# A nanobody against an IncC-like protein, side chain by side chain

The surface this nanobody covers on its target, an IncC-like protein, is built from helices and adjoining loops. It combines a patch of aliphatic and aromatic side chains with a polar border rich in acidic residues.

Target sequence: MKSLHIVNRKGGVGKTTIALHAAWYFAERYRVLFLELDDQRNASSVLQEHAGDLVTSDLLSGPVTIPSLDGPGIRLIAADDDIKKHENAQLIVENLSENVDRAGESYDLCVIDSGPSSSSLNLAPLFFATHALAPIAVHEFSVQGIKTLLRSIIGAKQSYNQDLDFLGLLPNLFVASRPSHQAAMEQIMAEVGTTLLFPGYVSSRQGYEDAVTNREPVWKENKTASRTAGKEIRFVLDKIEQRLWNGADQ

Starting nanobody: EVQLVESGGGLVQAGGSLRLSCAASGFNTWVSQGYWYRQAPGKQRVVVASINRNERTEYSNSVKGRFTISRDNAKNTVYLQMNSLKPEDTAVYYCARTTLEDFEVILHWGQGTQVTVSS

Modelled complex:
Amino acid sequence: MKSLHIVNRKGGVGKTTIALHAAWYFAERYRVLFLELDDQRNASSVLQEHAGDLVTSDLLSGPVTIPSLDGPGIRLIAADDDIKKHENAQLIVENLSENVDRAGESYDLCVIDSGPSSSSLNLAPLFFATHALAPIAVHEFSVQGIKTLLRSIIGAKQSYNQDLDFLGLLPNLFVASRPSHQAAMEQIMAEVGTTLLFPGYVSSRQGYEDAVTNREPVWKENKTASRTAGKEIRFVLDKIEQRLWNGADQ
Amino acid sequence: EVQLVESGGGLVQAGGSLRLSCAASGFNTWVSQGYWYRQAPGKQRVVVASINRNERTEYSNSVKGRFTISRDNAKNTVYLQMNSLKPEDTAVYYCARTTLEDFEVILHWGQGTQVTVSS
């Protein structure tokens, strides 16, 4: 099974919107496990129809058997109030990775929506996931914040999880008509180069917010703005798919 | 408590083979990295081979093609198969395994096992 960690320690970068659309996109063809590490439960409020009896603290506490799906679709493992009680990094990584790996008999992809920005649970998937993607907000990034995030990702890869494929920084909340956003994109490119920058971006669009509110993918909306957003996000998700299953053909 | 116990060292003639074992206890080895290091007399300890949880391996150039690292998670054990041994391979061989404390990687060491290759 593949696992995709949507990671950034900074709040307000659009992690949950990216994670939701990844889950919806891949669930058209794959059996998707959605693991919520954020105790604010933003994703579970959208995906609640996909929830079973298991919650994230169950996966943190020991071995579980996650029920299978009958075909392509989503199973949500929703965050619960008890996730904050888990403070032992070794046990967190052991229990999550074992449960995710065992689910590989029944699932094709695990989408991991990162924990709260102040929680160490935000880092745990870096130590076991197969892939990581880091959304960054174009309007509020800092070069130091980006370098700190990259140090965490590369450090975890080099010291513990050598198989981690870091897909890159994903520019998000981009407004092409704003000169300050154009300058920020140029600065990001100059500082990180093309190897650490994901080959795509996501714009700030009402269609993505409406999709979350309506609990459906943006490409299922009938509005012109939603069709444009749908083409944009599917282009990004197609690139992610190629890295997930076709990495050797790059 | 994390414990690592190496075994399988000894004296062997050049061209011979040995198999080192490293049994681990006190942590779940499913996700832990496995390493073999060696320390020749008067030299620094250096990595020889590594294996990750997905059984991806890496080797130093001096042993590539002669040594094979493997793991058996059911036995909580990492192995080093050493073939075509040379006098230059004479060293104390150390097993190492990783754990996490506050998401910082901690490297644990065994006591070492002596390998001596006679010409």
């Amino acid at each position: 099974m593949k696992s995709l960690h949507i990671v950034n320690r900074k709040g307000g970068v659009g992690k949950t919107t990216i994670a939701l659309h990844a889950a919806w996109y891949f669930a058209e063809r794959y059996r998707v496990l959605f693991l919520e590490l954020d105790d604010q439960r933003n994703a579970s409020s959208v995906l609640q129809e996909h929830a079973g009896d298991l919650v994230t603290s169950d996966l943190l506490s020991g071995p579980v058997t996650i029920p299978s799906l009958d075909g392509p679709g989503i199973r949500l493992i929703a965050a619960d109030d008890d996730i904050k009680k888990h403070e032992n990094a070794q046990l967190i990584v052991e229990n999550l990775s074992e449960n995710v790996d065992r689910a590989g008999e029944s699932y094709d992809l695990c989408v991991i929506d990162s924990g709260p920005s102040s929680s160490s649970l935000n880092l745990a998937p870096l130590f076991f996931a197969t892939h990581a993607l880091a959304p960054i907000a174009v309007h509020e990034f800092s070069v130091q914040g980006i370098k700190t995030l990259l140090r965490s990702i590369i450090g975890a890869k080099q010291s513990y999880n050598q198989d981690l494929d870091f897909l890159g920084l994903l520019p998000n909340l981009f407004v092409a008509s704003r000169p300050s956003h154009q300058a920020a994109m140029e600065q990001i490119m100059a500082e990180v180069g093309t190897t650490l920058l994901f080959p795509g971006y996501v714009s700030s669009r009402q269609g993505y917010e409406d999709a979350v509110t309506n609990r459906e993918p943006v490409w299922k909306e009938n509005k012109t703005a939603s069709r444009t957003a749908g083409k944009e996000i599917r282009f990004v998700l197609d690139k992610i798919e190629q890295r997930l299953w076709n990495g050797a053909d790059q | 408590e994390v414990q690592l116990v190496e075994s399988g060292g000894g004296l062997v003639q050049a061209g011979g083979s040995l198999r080192l074992s490293c049994a681990a206890s006190g942590f779940n080895t499913w996700v832990s990295q496995g390493y073999w290091y060696r320390q020749a007399p008067g030299k620094q300890r250096v990595v020889v081979a590594s294996i990750n949880r997905n059984e991806r391996t890496e080797y130093s150039n001096s042993v590539k093609g002669r040594f094979t690292i493997s793991r058996d998670n059911a036995k909580n054990t990492v192995y080093l198969q050493m073939n075509s041994l040379k006098p230059e391979d004479t060293a104390v061989y150390y097993c190492a395994r990783t754990t996490l404390e506050d998401f910082e990687v901690i490297l644990h060491w065994g006591q070492g096992t002596q390998v001596t290759v006679s010409s």

In the starting design, CDR3 lies over target residues A89, V93, F127 and Y160. CDR1 runs past target E94 and E98, and CDR2 reaches target D101 and D163.

All structures and binding outcomes here are computed, with nothing measured at the bench. Each mutant is built from and compared with the reference, meaning the best design so far.

## CDR1 and CDR2 along the polar border

With F27->Y and Q33->D, predicted binding comes out weaker than for the reference. Binder F27 only grazes target E94, while binder Q33 rests against target Y160 and hydrogen-bonds to its backbone. Aspartate is shorter and cannot donate that kind of bond, a possible cost, but the mutant has no reliable pose and neither change is tested alone.

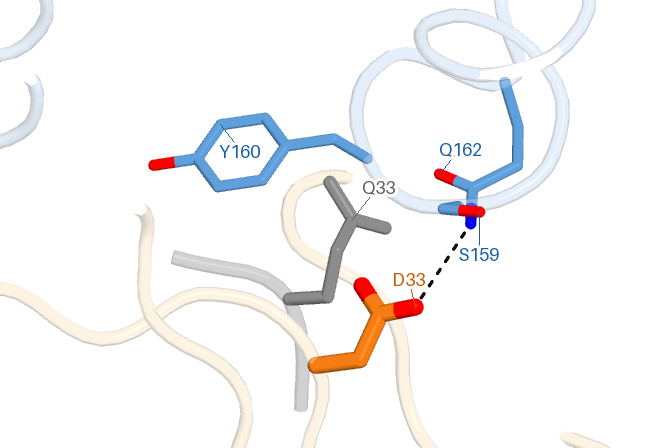
Q33->D is shown near target S159, Y160 and Q162, with the old side chain gray, the new one orange and target residues blue. Each close-up shows one of several predicted models, with close polar atoms joined by dashes; the text goes by what most predictions agree on, which may be fewer bonds.

The predicted effect of R53->H on binding is unfavorable. Binder R53 forms a salt bridge with target D101 and a hydrogen bond to the backbone of target F128. Where histidine would sit is uncertain, but being shorter and mostly uncharged, it probably cannot do both jobs.

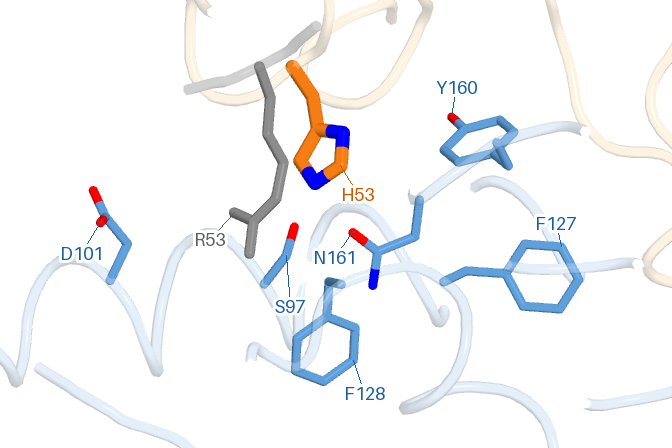
R53->H is shown with target residues including S97, D101 and F128.

## CDR3 on the hydrophobic patch

Carrying L100->W, the binder is expected to bind far worse than the reference. Binder L100 nestles among target A89, Q90, V93, F127 and Y160, and its backbone hydrogen-bonds to that glutamine. The mutant cannot be placed with confidence. Tryptophan is also hydrophobic, so its bulk is the likelier problem.

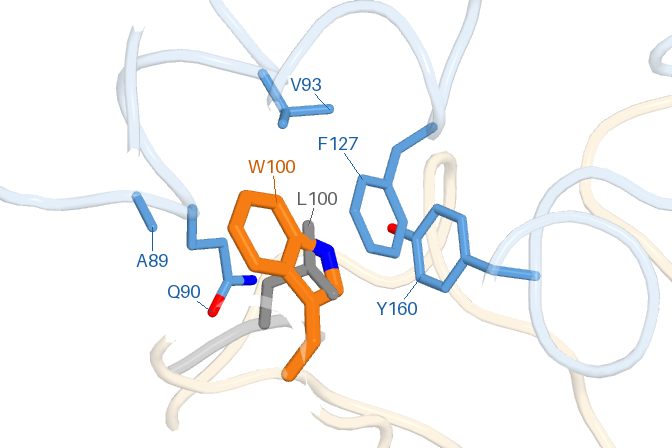
L100->W is shown among target A89, Q90, V93, F127 and Y160.

The mutant with F27->W and L100->R should, by prediction, bind much less tightly than the reference. It alters the light touch on target E94 and puts a charge where leucine meets nonpolar side chains. Burying that charge would plausibly be costly, though with paired changes and no dependable structure the cause stays open.

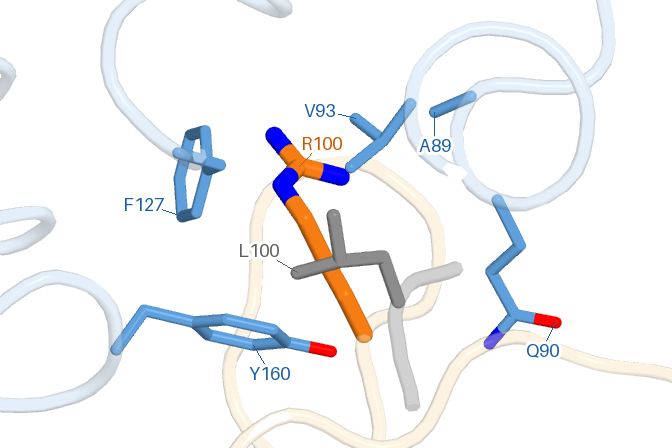
L100->R is shown among target A89, Q90, V93, F127 and Y160.

## CDR2 beside the target's aspartates

With R53->N in place, the modelled binder falls far short of the reference. No trustworthy pose emerges, but a short, neutral amide cannot reproduce the salt bridge to target D101. Together with the histidine result, this suggests that the site suits arginine's reach and charge.

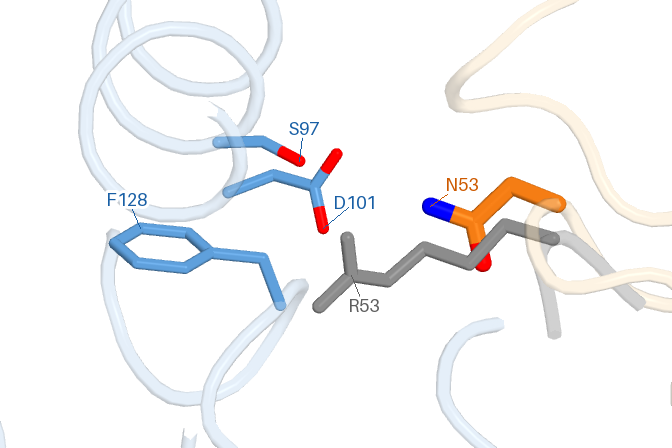
R53->N is shown near target S97, D101 and F128.

With N54->Y, computed binding comes out weaker than for the reference. Binder N54 hydrogen-bonds to target D163. Tyrosine can donate a hydrogen bond too, but from the tip of a large ring that may overshoot the aspartate. Its placement is unresolved.

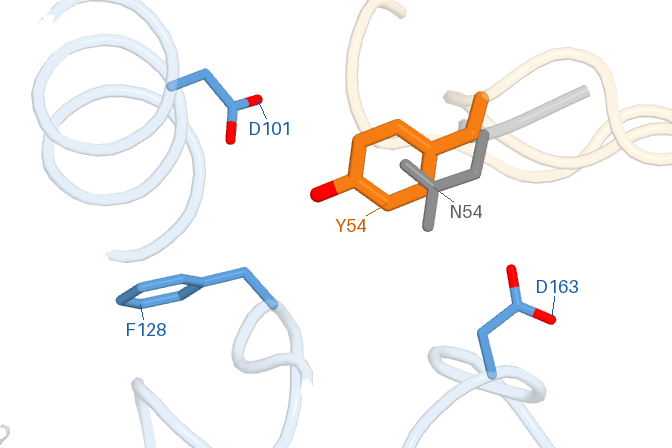
N54->Y is shown near target D101, F128 and D163.

The predicted effect of N54->L is strongly unfavorable. Leucine is close to asparagine in size, but its side chain cannot hydrogen-bond to target D163. This complex is also uncertain, yet both results at position 54 fit a preference for a compact polar group.

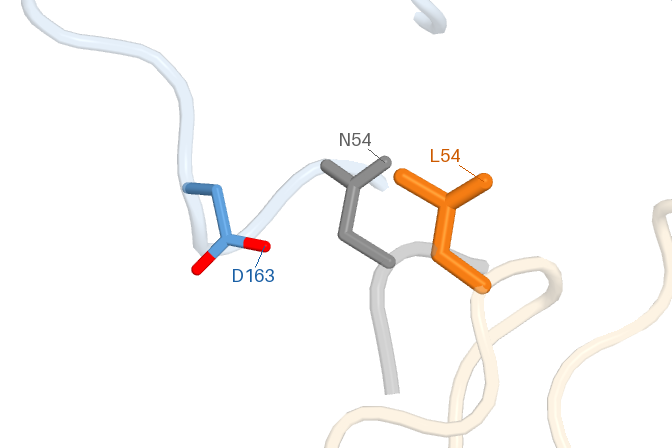
N54->L is shown beside target D163.

## Across the three binding loops

Carrying F27->H and T99->G, the binder is predicted to bind about like the reference. Binder H27 settles against target L91, while glycine gives up most of the threonine's contact with target Q90. Binder N28 and V31 stop packing against target E94, and binder Q33 loses its hydrogen bond to target Y160. Gains and losses may cancel, and neither change is kept from this mutant.

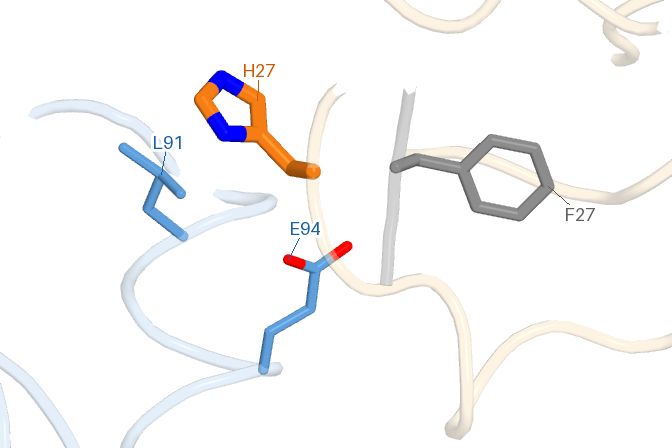
F27->H is shown near target L91 and E94.

The mutant with N52->D and D102->L is expected to bind far less tightly than the reference. Binder N52 hydrogen-bonds to target D163, whereas binder D102 only brushes target A89. An aspartate at 52 could repel its former partner, but there is no reliable pose to check, and the leucine may contribute too.

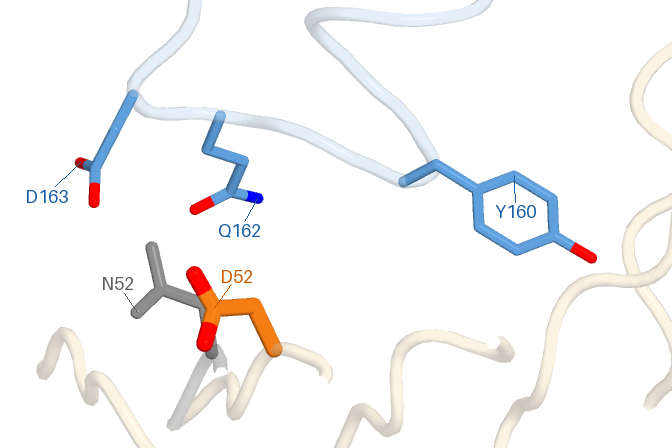
N52->D is shown near target Y160, Q162 and D163.

With R56->N and L100->F in place, the modelled binder underperforms the reference by a wide margin. The first change removes the charge behind a salt bridge to target D163, and the second brings a rigid ring to leucine's site by target V93 and F127. Either could hurt, and the structure is too uncertain to separate them.

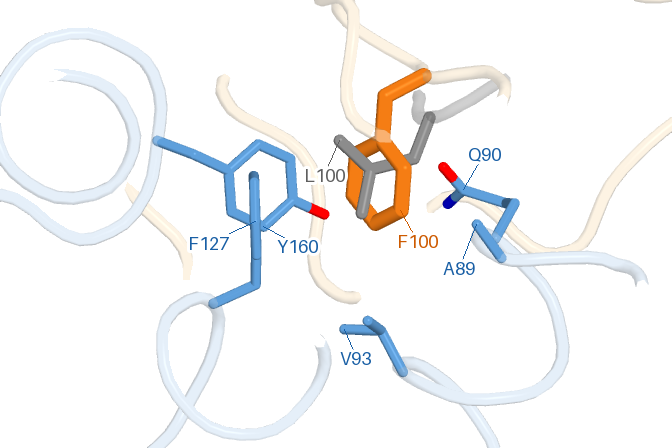
L100->F is shown among target A89, Q90, V93, F127 and Y160.

## CDR1 and CDR3 against the helices

With W30->R, predicted binding comes out stronger than for the reference, which until now is the starting design. Tryptophan simply leans on target E98, whereas arginine forms a salt bridge with it. Charge pairing seems to outweigh losing the hydrogen bond from binder N28's backbone to target E94 and the contact of binder V31 with target Y160. This mutant becomes the reference.

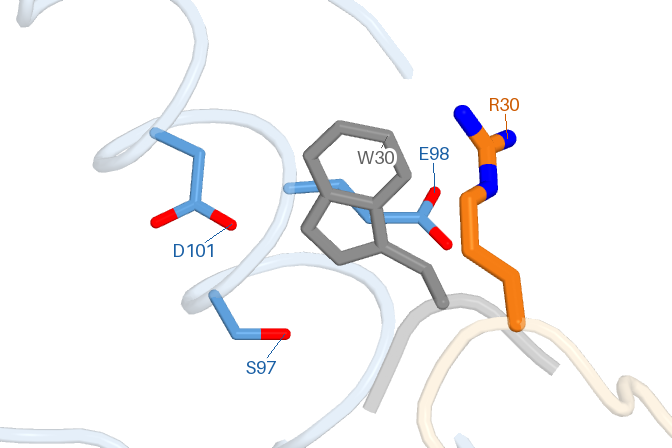
W30->R is shown near target S97, E98 and D101.

The computed effect of T99->G, added to that design, is strongly favorable. Threonine rests against target Q90, while glycine only skims target Q90 and Y160. Elsewhere, binder R30 gains a salt bridge to target D101, and both contacts just lost return. In exchange, binder N28 loses its hydrogen bond to target E98, and binder V31 loses its packing on target E94 and a backbone hydrogen bond to target Y160.

Glycine's small size and flexibility may let the loops settle better. Its earlier, neutral appearance came with H27 and without R30 in the binder, so either difference could matter. The change is carried forward.

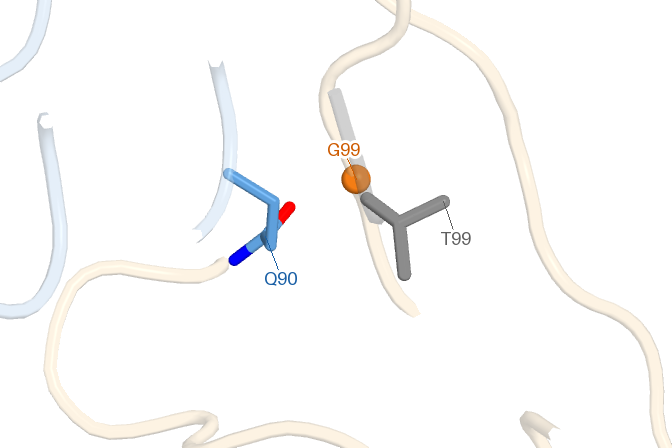
T99->G is shown beside target Q90.

Carrying Q33->I and F103->W, the binder is predicted to bind better than the reference. At this stage binder Q33 hydrogen-bonds to target Q162 and the backbone of target S159. Isoleucine drops those bonds but stays against target Y160 and Q162. Binder W103 keeps phenylalanine's contacts with target A89, I92, S120, L123, A124 and F127, and trades target L121 for V93. Better nonpolar packing is a reasonable explanation, though the credit belongs to the pair. Both changes join the reference.

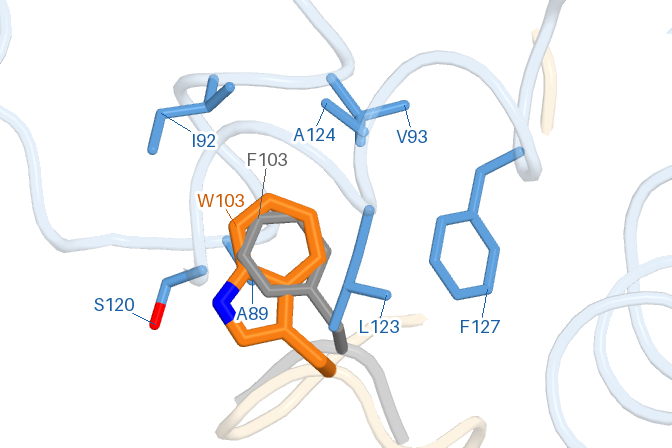
F103->W is shown with target residues including A89, I92, V93, L123 and F127.

## CDR1 and its CDR2 neighbors

The I33->P mutant is expected to bind less tightly than the reference. Proline still meets target Y160 but no longer packs against target Q162, and it may also constrain the backbone. A regained hydrogen bond from binder N28 to target E98 apparently does not compensate, so isoleucine stays.

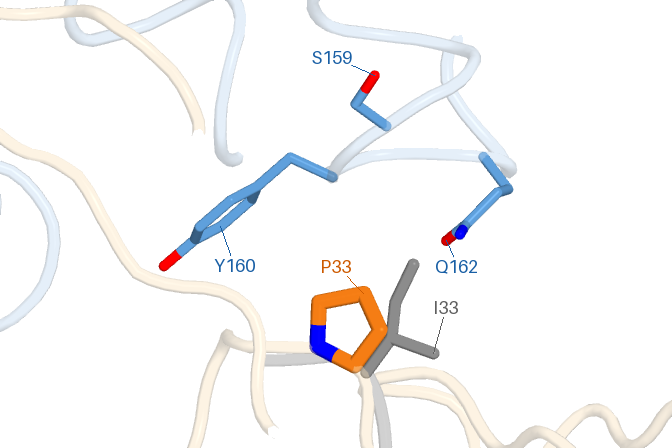
I33->P is shown near target S159, Y160 and Q162.

With F27->V in place, the modelled binder underperforms the reference. Binder F27 now lies against target Q90, while the smaller valine hardly reaches target Q90 or E94. That loss may outweigh new contacts from binder N52, R53 and L100 to target Q162, F128 and Q90, respectively.

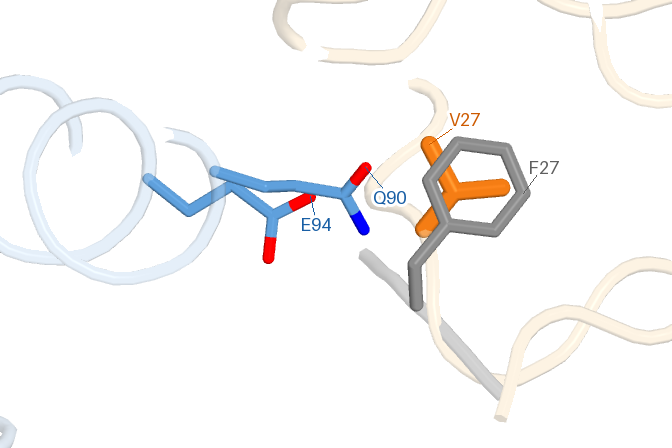
F27->V is shown near target Q90 and E94.

With S32->T and R53->Y, predicted binding comes out far weaker than for the reference. Serine and threonine both merely graze target Y160. Tyrosine gives up arginine's links to target D101 and F128, instead hydrogen-bonding to target N161 and the backbone of target D163. Binder V31 and N54 gain contacts, while binder F27 loses its packing on target Q90. Given the other results at position 53, losing arginine is the likely cause, although S32->T is never isolated.

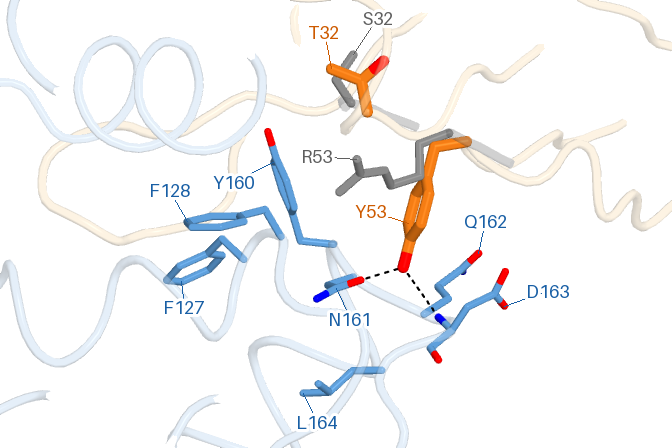
R53->Y and S32->T are shown with target residues including F128, Y160, N161 and D163.

## The whole interface

The best design of the series carries W30->R, Q33->I, T99->G and F103->W. It has a confidently modelled interface and is predicted to bind far better than the start.

Final nanobody: EVQLVESGGGLVQAGGSLRLSCAASGFNTRVSIGYWYRQAPGKQRVVVASINRNERTEYSNSVKGRFTISRDNAKNTVYLQMNSLKPEDTAVYYCARTGLEDWEVILHWGQGTQVTVSS

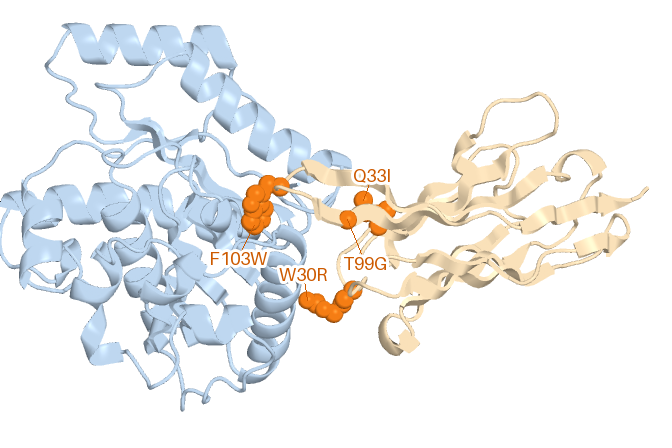
The final complex is shown with the target pale blue, the binder pale orange and side chains that differ from the start as orange spheres.

The predictions favor a binder that covers the target's hydrophobic patch with leucine at 100, supported by T98 and V105 against target Y160. They prefer tryptophan at binder position 103 paired with isoleucine at 33, phenylalanine over valine at 27, and glycine at 99, at least alongside F27 and R30.

Along the acidic border, they favor arginines at binder positions 30 and 53 facing target D101, with binder N52, N54 and R56 gathered around target D163. The clearest things to avoid are replacing binder R53, putting leucine or tyrosine at 54, proline at 33 and tryptophan at 100. Paired changes also cast doubt on arginine or phenylalanine at 100, asparagine at 56 and aspartate at 33 or 52.